The target is an Hsp20/alpha crystallin family protein from Actinomycetota.

Target sequence: MAERRWDPWREFIRIQDELSRMFQRVFGPGKEMAVPWTPLVDVYEKDDRYIVSVELPDIRPEDIDVSVIDNTLRIKGERKHVYEAKPENYVRSERFYGPFERTIELPMSVKTEEVEATYKDGLLQINLPKVEVKKGKEIKVKAA

Starting minibinder sequence: SSPRARRAFRAEVRALRRALVAAYRPLKEIYDTVRLSEGDRRDFRRIMANLLRRIRVAEEELAQ

Here is the predicted structure of the unmutated complex.
Amino acid sequence: MAERRWDPWREFIRIQDELSRMFQRVFGPGKEMAVPWTPLVDVYEKDDRYIVSVELPDIRPEDIDVSVIDNTLRIKGERKHVYEAKPENYVRSERFYGPFERTIELPMSVKTEEVEATYKDGLLQINLPKVEVKKGKEIKVKAA
Amino acid sequence: SSPRARRAFRAEVRALRRALVAAYRPLKEIYDTVRLSEGDRRDFRRIMANLLRRIRVAEEELAQ
Repeated sequence: MAERRWDPWREFIRIQDELSRMFQRVFGPGKEMAVPWTPLVDVYEKDDRYIVSVELPDIRPEDIDVSVIDNTLRIKGERKHVYEAKPENYVRSERFYGPFERTIELPMSVKTEEVEATYKDGLLQINLPKVEVKKGKEIKVKAA
Repeated sequence: SSPRARRAFRAEVRALRRALVAAYRPLKEIYDTVRLSEGDRRDFRRIMANLLRRIRVAEEELAQ
């Protein structure tokens, strides 16, 4: 019964690649649109938390901003060109540079004070414990 | 799929729609204001049409 599922972000990533190539053809290599690029993300749900993994290679941790309010996770920042990079010296430039952002709406609220984020080997991993909810109680019917 | 999974999916579709619109606007401005070769104008039209189609798909999903 579960059929093929539309993957909304995969197609946008492909479009971003085409946009970059078109922009560079018109304005030259090393040029980029002033539009935040979108990093790839996985959201994994466990019983008591979410694990969010964001692919952000070659970005300094101090250039990554992670914020969470209720159930909204926002990731933004910037990938910078190498120091003193000259646009005319790029033979090929396929990586997105400049500002990036991604907003993720989680199914449930999280304990914002317990959120932890780590960045290692180009992967940003965010651990978001869920807010506890009261469990329902099964009521047994007693014979009178 | 669970109601929570469905809500999360719809939230992702809304975020995608915003990103698509944000990409479309500067392309439209360039297409309207920059003198482009006929080949480049054709390529811009193709990509803009693709973006608009995907925006409509997102809107249809959100209307369900």

Every complex described here is a computed model, and every binding outcome is a prediction drawn from those models, not a measurement.

We begin with A8Y/E12W in the binder's first helix. The starting design has no reliably modeled position on the target, so we cannot say what either old residue touches. The pair is predicted to diminish binding. The variant is just as hard to place, which leaves no contacts to explain the result, and we keep the starting design.

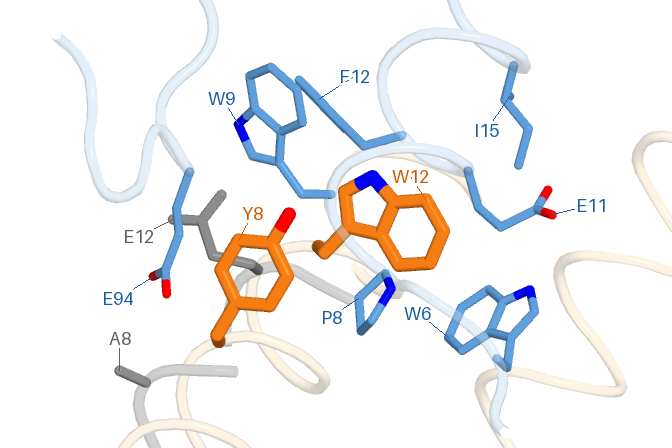
A8Y/E12W near target W6, P8, W9, E11, F12 and I15, with the old binder laid onto the new pose, old side chains in gray, new ones in orange and target residues in blue. Dashes in these pictures mark polar contacts in a single prediction; some don't hold up in repeat predictions, and the text doesn't count them.

Round two tries I47M in the second helix, where the isoleucine likewise has no known partner. Predicted affinity is lower. Again there is no dependable pose from which to read a reason, and the substitution is dropped.

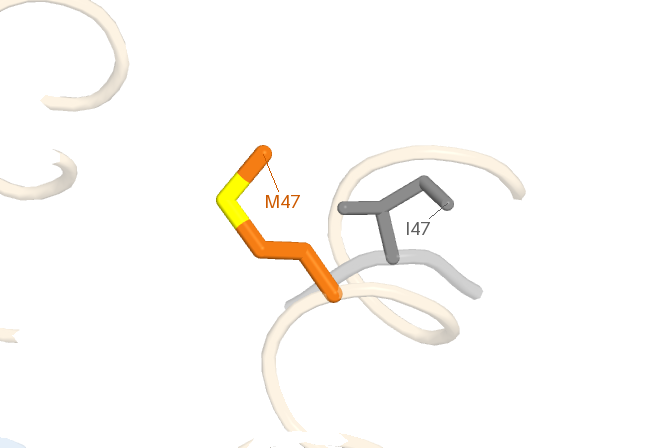
I47M, with the old binder laid onto the new pose and no target residue near enough to draw.

Next comes A19Y, at a first-helix alanine whose contacts are also unknown. The predicted effect is neutral. The binder's placement stays uncertain, and the starting design remains the running best.

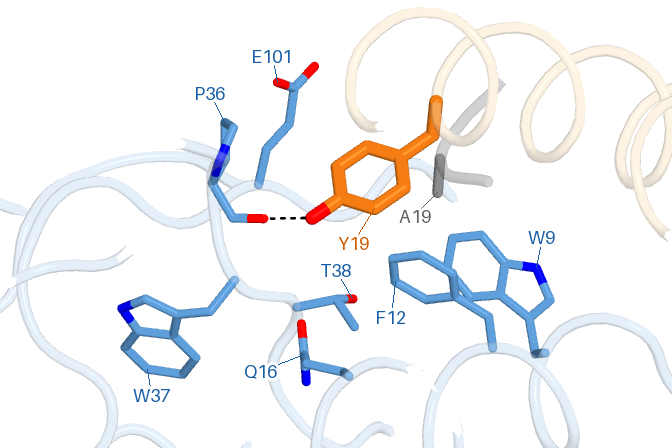
A19Y with target W9, F12, Q16, P36, W37, T38 and E101.

Round four makes A11G, removing a methyl group from the first helix, with no established contact to lose. This is predicted to boost binding. We now have a credible pose, in which the glycine just grazes target E105. Perhaps the missing methyl lets the helix sit closer, though so faint a contact explains little. A11G enters the running best.

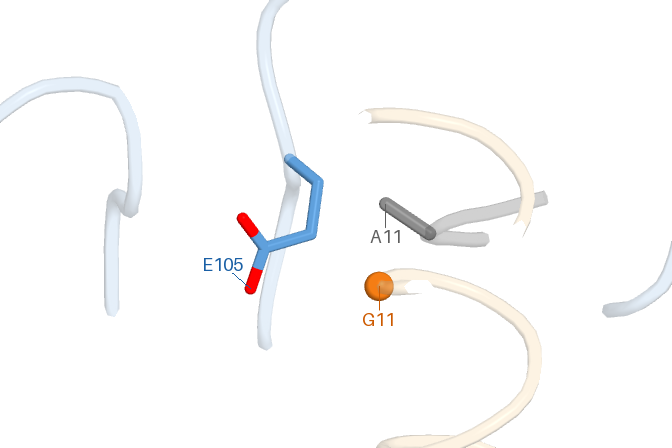
A11G beside target E105.

In round five we have F44N/E61R, both in the second helix. Binder F44 rests against target M22 and V26, while binder E61 only brushes target W6. The predicted effect is strongly negative, and the variant can no longer be placed reliably. Swapping an aromatic ring for a small polar amide plausibly abandons a hydrophobic patch, but the charge reversal at position 61 could also contribute. Neither substitution is kept.

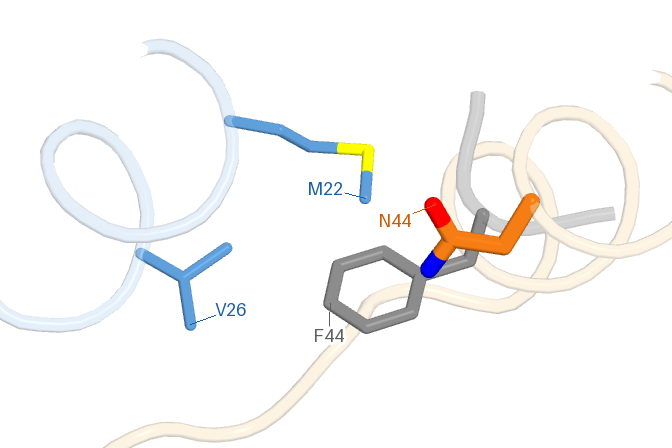
F44N with target M22 and V26, the variant laid onto the earlier design's pose.

Round six is R54N. This second-helix arginine lies against target E11 and I15 and forms a salt bridge with E11. Predicted affinity is far lower, and the pose becomes uncertain. Asparagine is short and uncharged, so it probably supplies neither the ion pair nor the long stem that covers I15. The arginine stays.

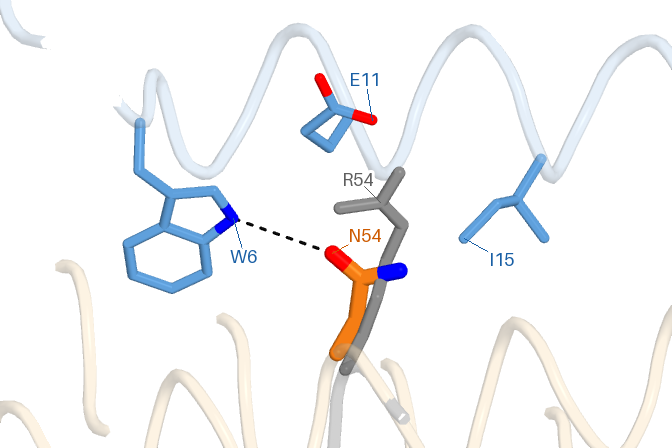
R54N with target W6, E11 and I15.

Round seven returns to I47M, now on the design carrying A11G, where the isoleucine sits against target E18, L19 and M22. The substitution is predicted to diminish binding sharply. With no trustworthy pose for the variant, we cannot see why a flexible side chain fares worse here than a branched one. The running best is unchanged.

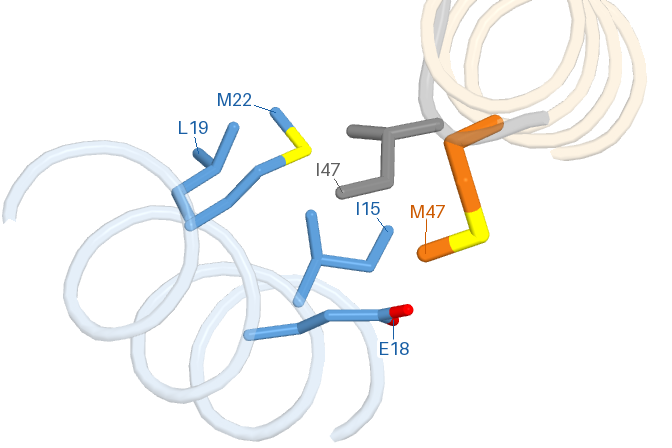
I47M with target I15, E18, L19 and M22, the variant laid onto the earlier design's pose.

Round eight combines two substitutions, P26E/I47M. Binder P26, in the first helix, leans on the target's loop at A34 and V35, and I47 has the neighbors we just saw. Predicted affinity is far higher. The new glutamate contacts target M33 and A34 and hydrogen-bonds to the backbone of A34 and V35. The methionine keeps the isoleucine's partners, while binder S1 loses its contact and hydrogen bonds with target E3.

Since I47M alone was unfavorable on this same design, the comparison points to P26E. It may help by gripping the loop's backbone and by removing a proline, which tends to disrupt a helix. We never see P26E alone, however, so we cannot tell whether the methionine helps in its company or is simply carried along. Both go forward.

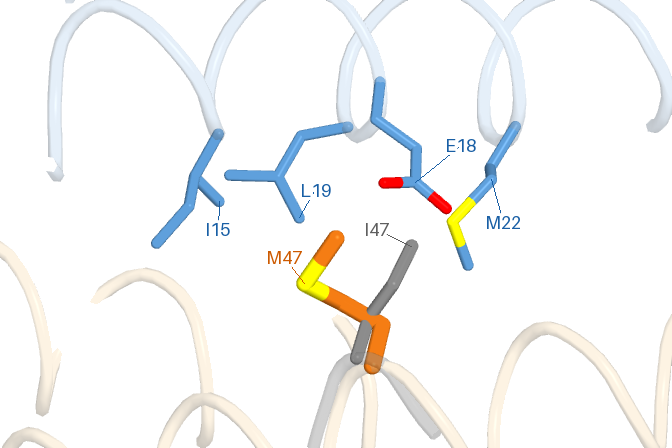
I47M, from P26E/I47M, with target I15, E18, L19 and M22.

Round nine tests A23M, at a first-helix alanine in light contact with target L19 and V35. Predicted affinity is essentially unchanged. The methionine reaches target F12, Q16 and L19, but binder A19 loses touch with target W9, so the gain and loss may cancel. We keep the alanine.

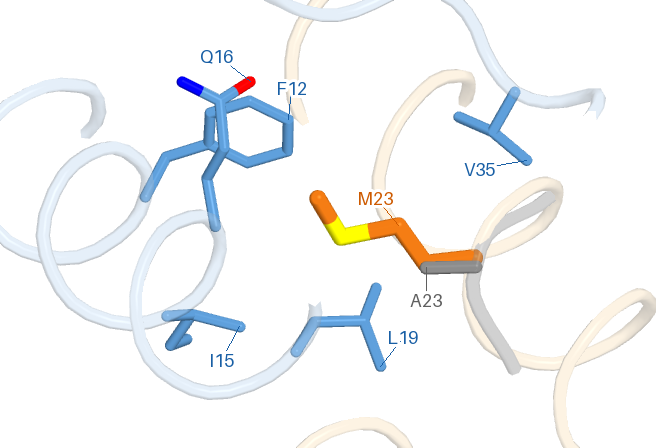
A23M with target F12, I15, Q16, L19 and V35.

In round ten, A19Y comes up again, this time with the alanine resting on target W9 and F12. The predicted effect is positive. The tyrosine spreads across target F12, I15, Q16, L19 and V35, and its ring probably fills a largely hydrophobic space that a methyl group cannot.

The surroundings adjust too. Binder E12 gives up its contact and backbone hydrogen bond with target E105 and meets target P8. Binder L16 and L20 pick up target E11 and I15, respectively, and binder L36 leaves target V26. The same substitution made no difference in round three, which suggests that the ring pays off only once the binder is well seated. A19Y joins the running best.

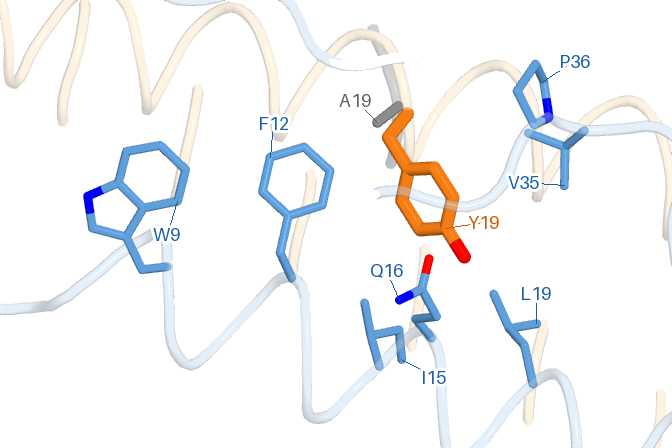
A19Y with target W9, F12, I15, Q16, L19, V35 and P36.

Round eleven pairs A8Y/E61D. Binder A8 skims target E105 and P107, and binder E61 lies against target W6. Together they are predicted to diminish binding. The tyrosine settles on target L106 and P107 and the aspartate still reaches W6, but binder L51 loses target L19. A small shift of the binder may be costing it central packing, although we cannot assign that to either substitution. Both are discarded.

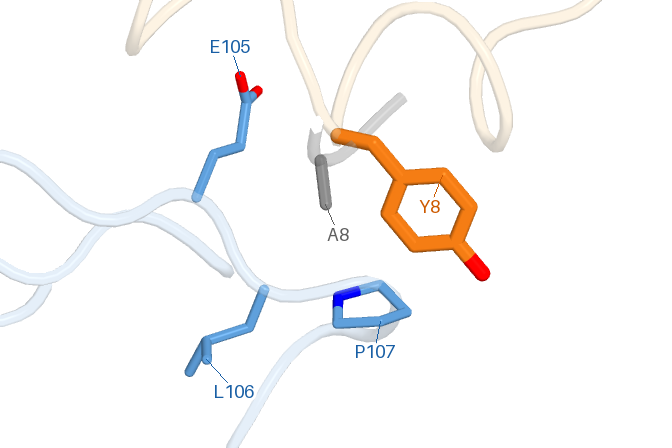
A8Y with target E105, L106 and P107.

With Y19F, round twelve removes the hydroxyl from the ring that covers target F12, I15, Q16, L19 and V35. The predicted effect is negligible. Phenylalanine touches the same residues, which suggests that the ring does the useful work. The running best retains its tyrosine.

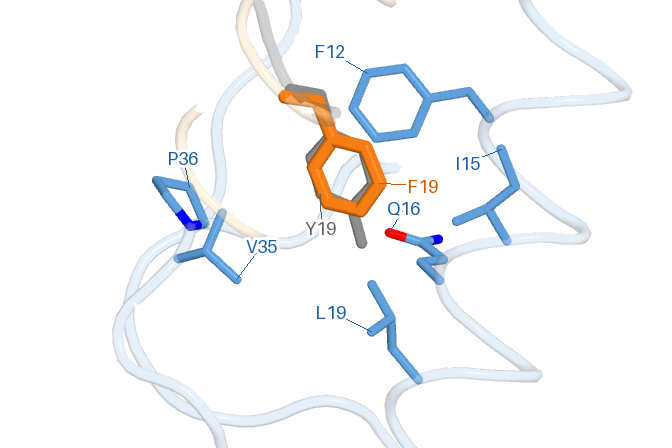
Y19F with target F12, I15, Q16, L19, V35 and P36.

Round thirteen moves to the start of the first helix with R4N, where the arginine lies along target P107 and M108. Predicted binding holds about level. Asparagine keeps P107 and lets go of M108, so that outlying contact seems to be worth little. The substitution is not adopted.

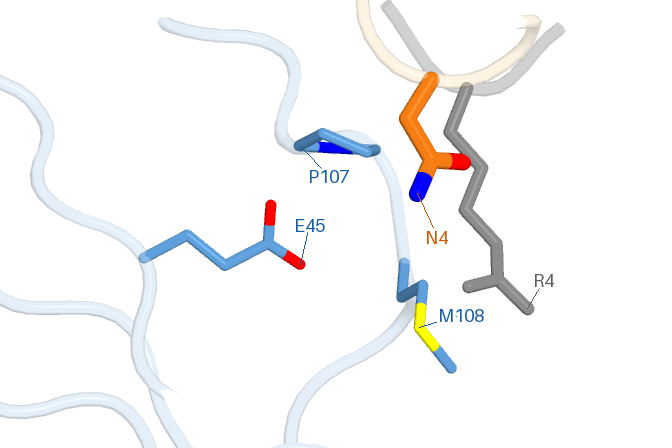
R4N with target E45, P107 and M108.

Round fourteen brings L51F, at a second-helix leucine nestled against target I15 and L19. Predicted affinity is lower. The phenylalanine retains only I15, binder Y19 also loses target L19, and binder L27 loses target M22 and M33. New contacts appear farther out, from binder E26, V34 and L36 to target V35, F27 and V26, respectively. The likely reading is that the ring is too bulky here and loosens the center of the interface more than the edge can repay. Leucine stays.

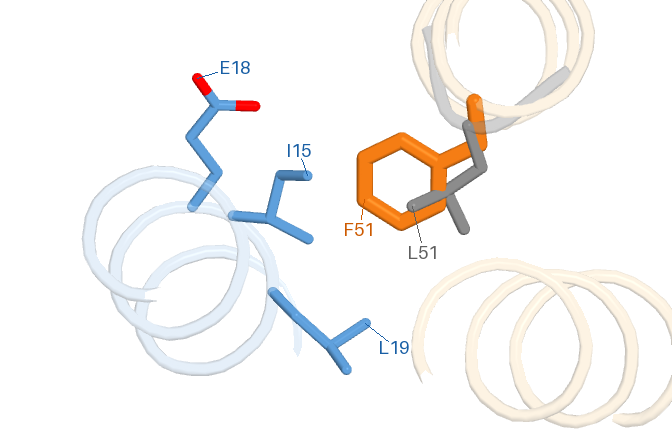
L51F with target I15, E18 and L19.

Round fifteen is R4A, shortening the arginine that touches target P107 and M108. This is predicted to leave binding much as it is. Like asparagine, alanine contacts only P107, so neither length nor charge appears to matter much at this position. The running best stands.

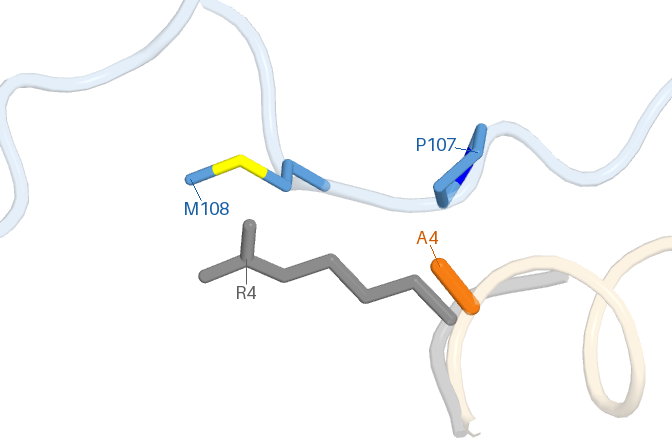
R4A with target P107 and M108.

Round sixteen tries R18S, at a first-helix arginine that makes only glancing contact with target T103. Predicted affinity is about the same. Serine has no persistent partner on the target, and presumably there was little to lose. We leave the arginine in place.

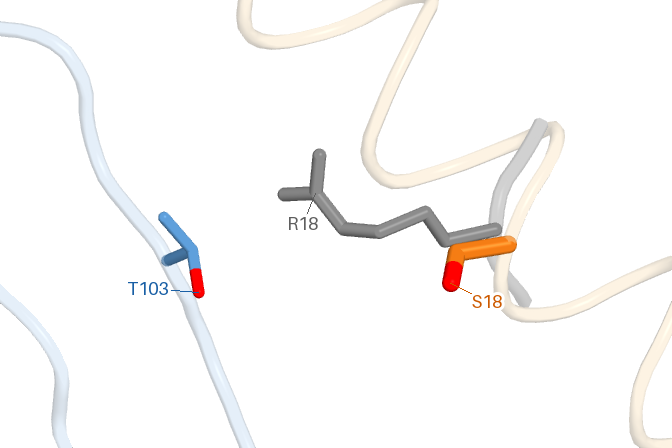
R18S near target T103.

The best design overall is therefore the one from round ten, carrying A11G/A19Y/P26E/I47M. Its predicted affinity is far higher than that of the starting design, and its interface is modeled with confidence.

Final sequence: SSPRARRAFRGEVRALRRYLVAAYRELKEIYDTVRLSEGDRRDFRRMMANLLRRIRVAEEELAQ

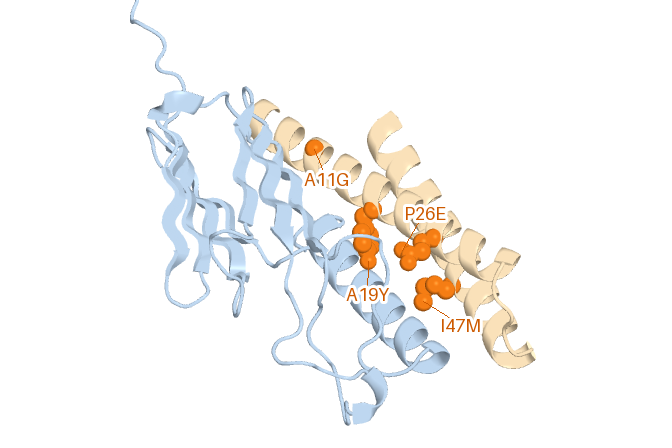
The whole final complex, with the target in pale blue, the binder in pale orange and the side chains that differ from the start as orange spheres.

So what does this target want? The predictions favor hydrophobic coverage of its helical face from F12 to F27. On the binder, that means an aromatic ring at position 19, with or without a hydroxyl, and leucine at 51 against target I15 and L19. Binder F44 covers target M22, V26 and F27, supported by binder L20, L27, I30 and M47, while binder F9, V13 and L16 sit around target W6 and P8. These other positions are suggested by the model, and their individual benefit is not established.

Around that core, the predictions favor well-placed polar groups. Arginine at 54 pairs with target E11 and E18, despite the nearby positive charge of target R14, and glutamate at 26 hydrogen-bonds to the target backbone at A34 and V35. The model also shows salt bridges from binder D43 to target R25 and from binder R14 to target E105, though neither is tested. Glycine is preferred to alanine at 11, while positions 4, 18 and 23 tolerate the replacements tried.

The predictions argue against a short, neutral residue at 54, an aromatic ring at 51, and methionine at 47 without glutamate at 26. They also counsel caution with asparagine at 44, tyrosine at 8, tryptophan at 12 and changes at 61, although each of those appears only as half of an unfavorable pair.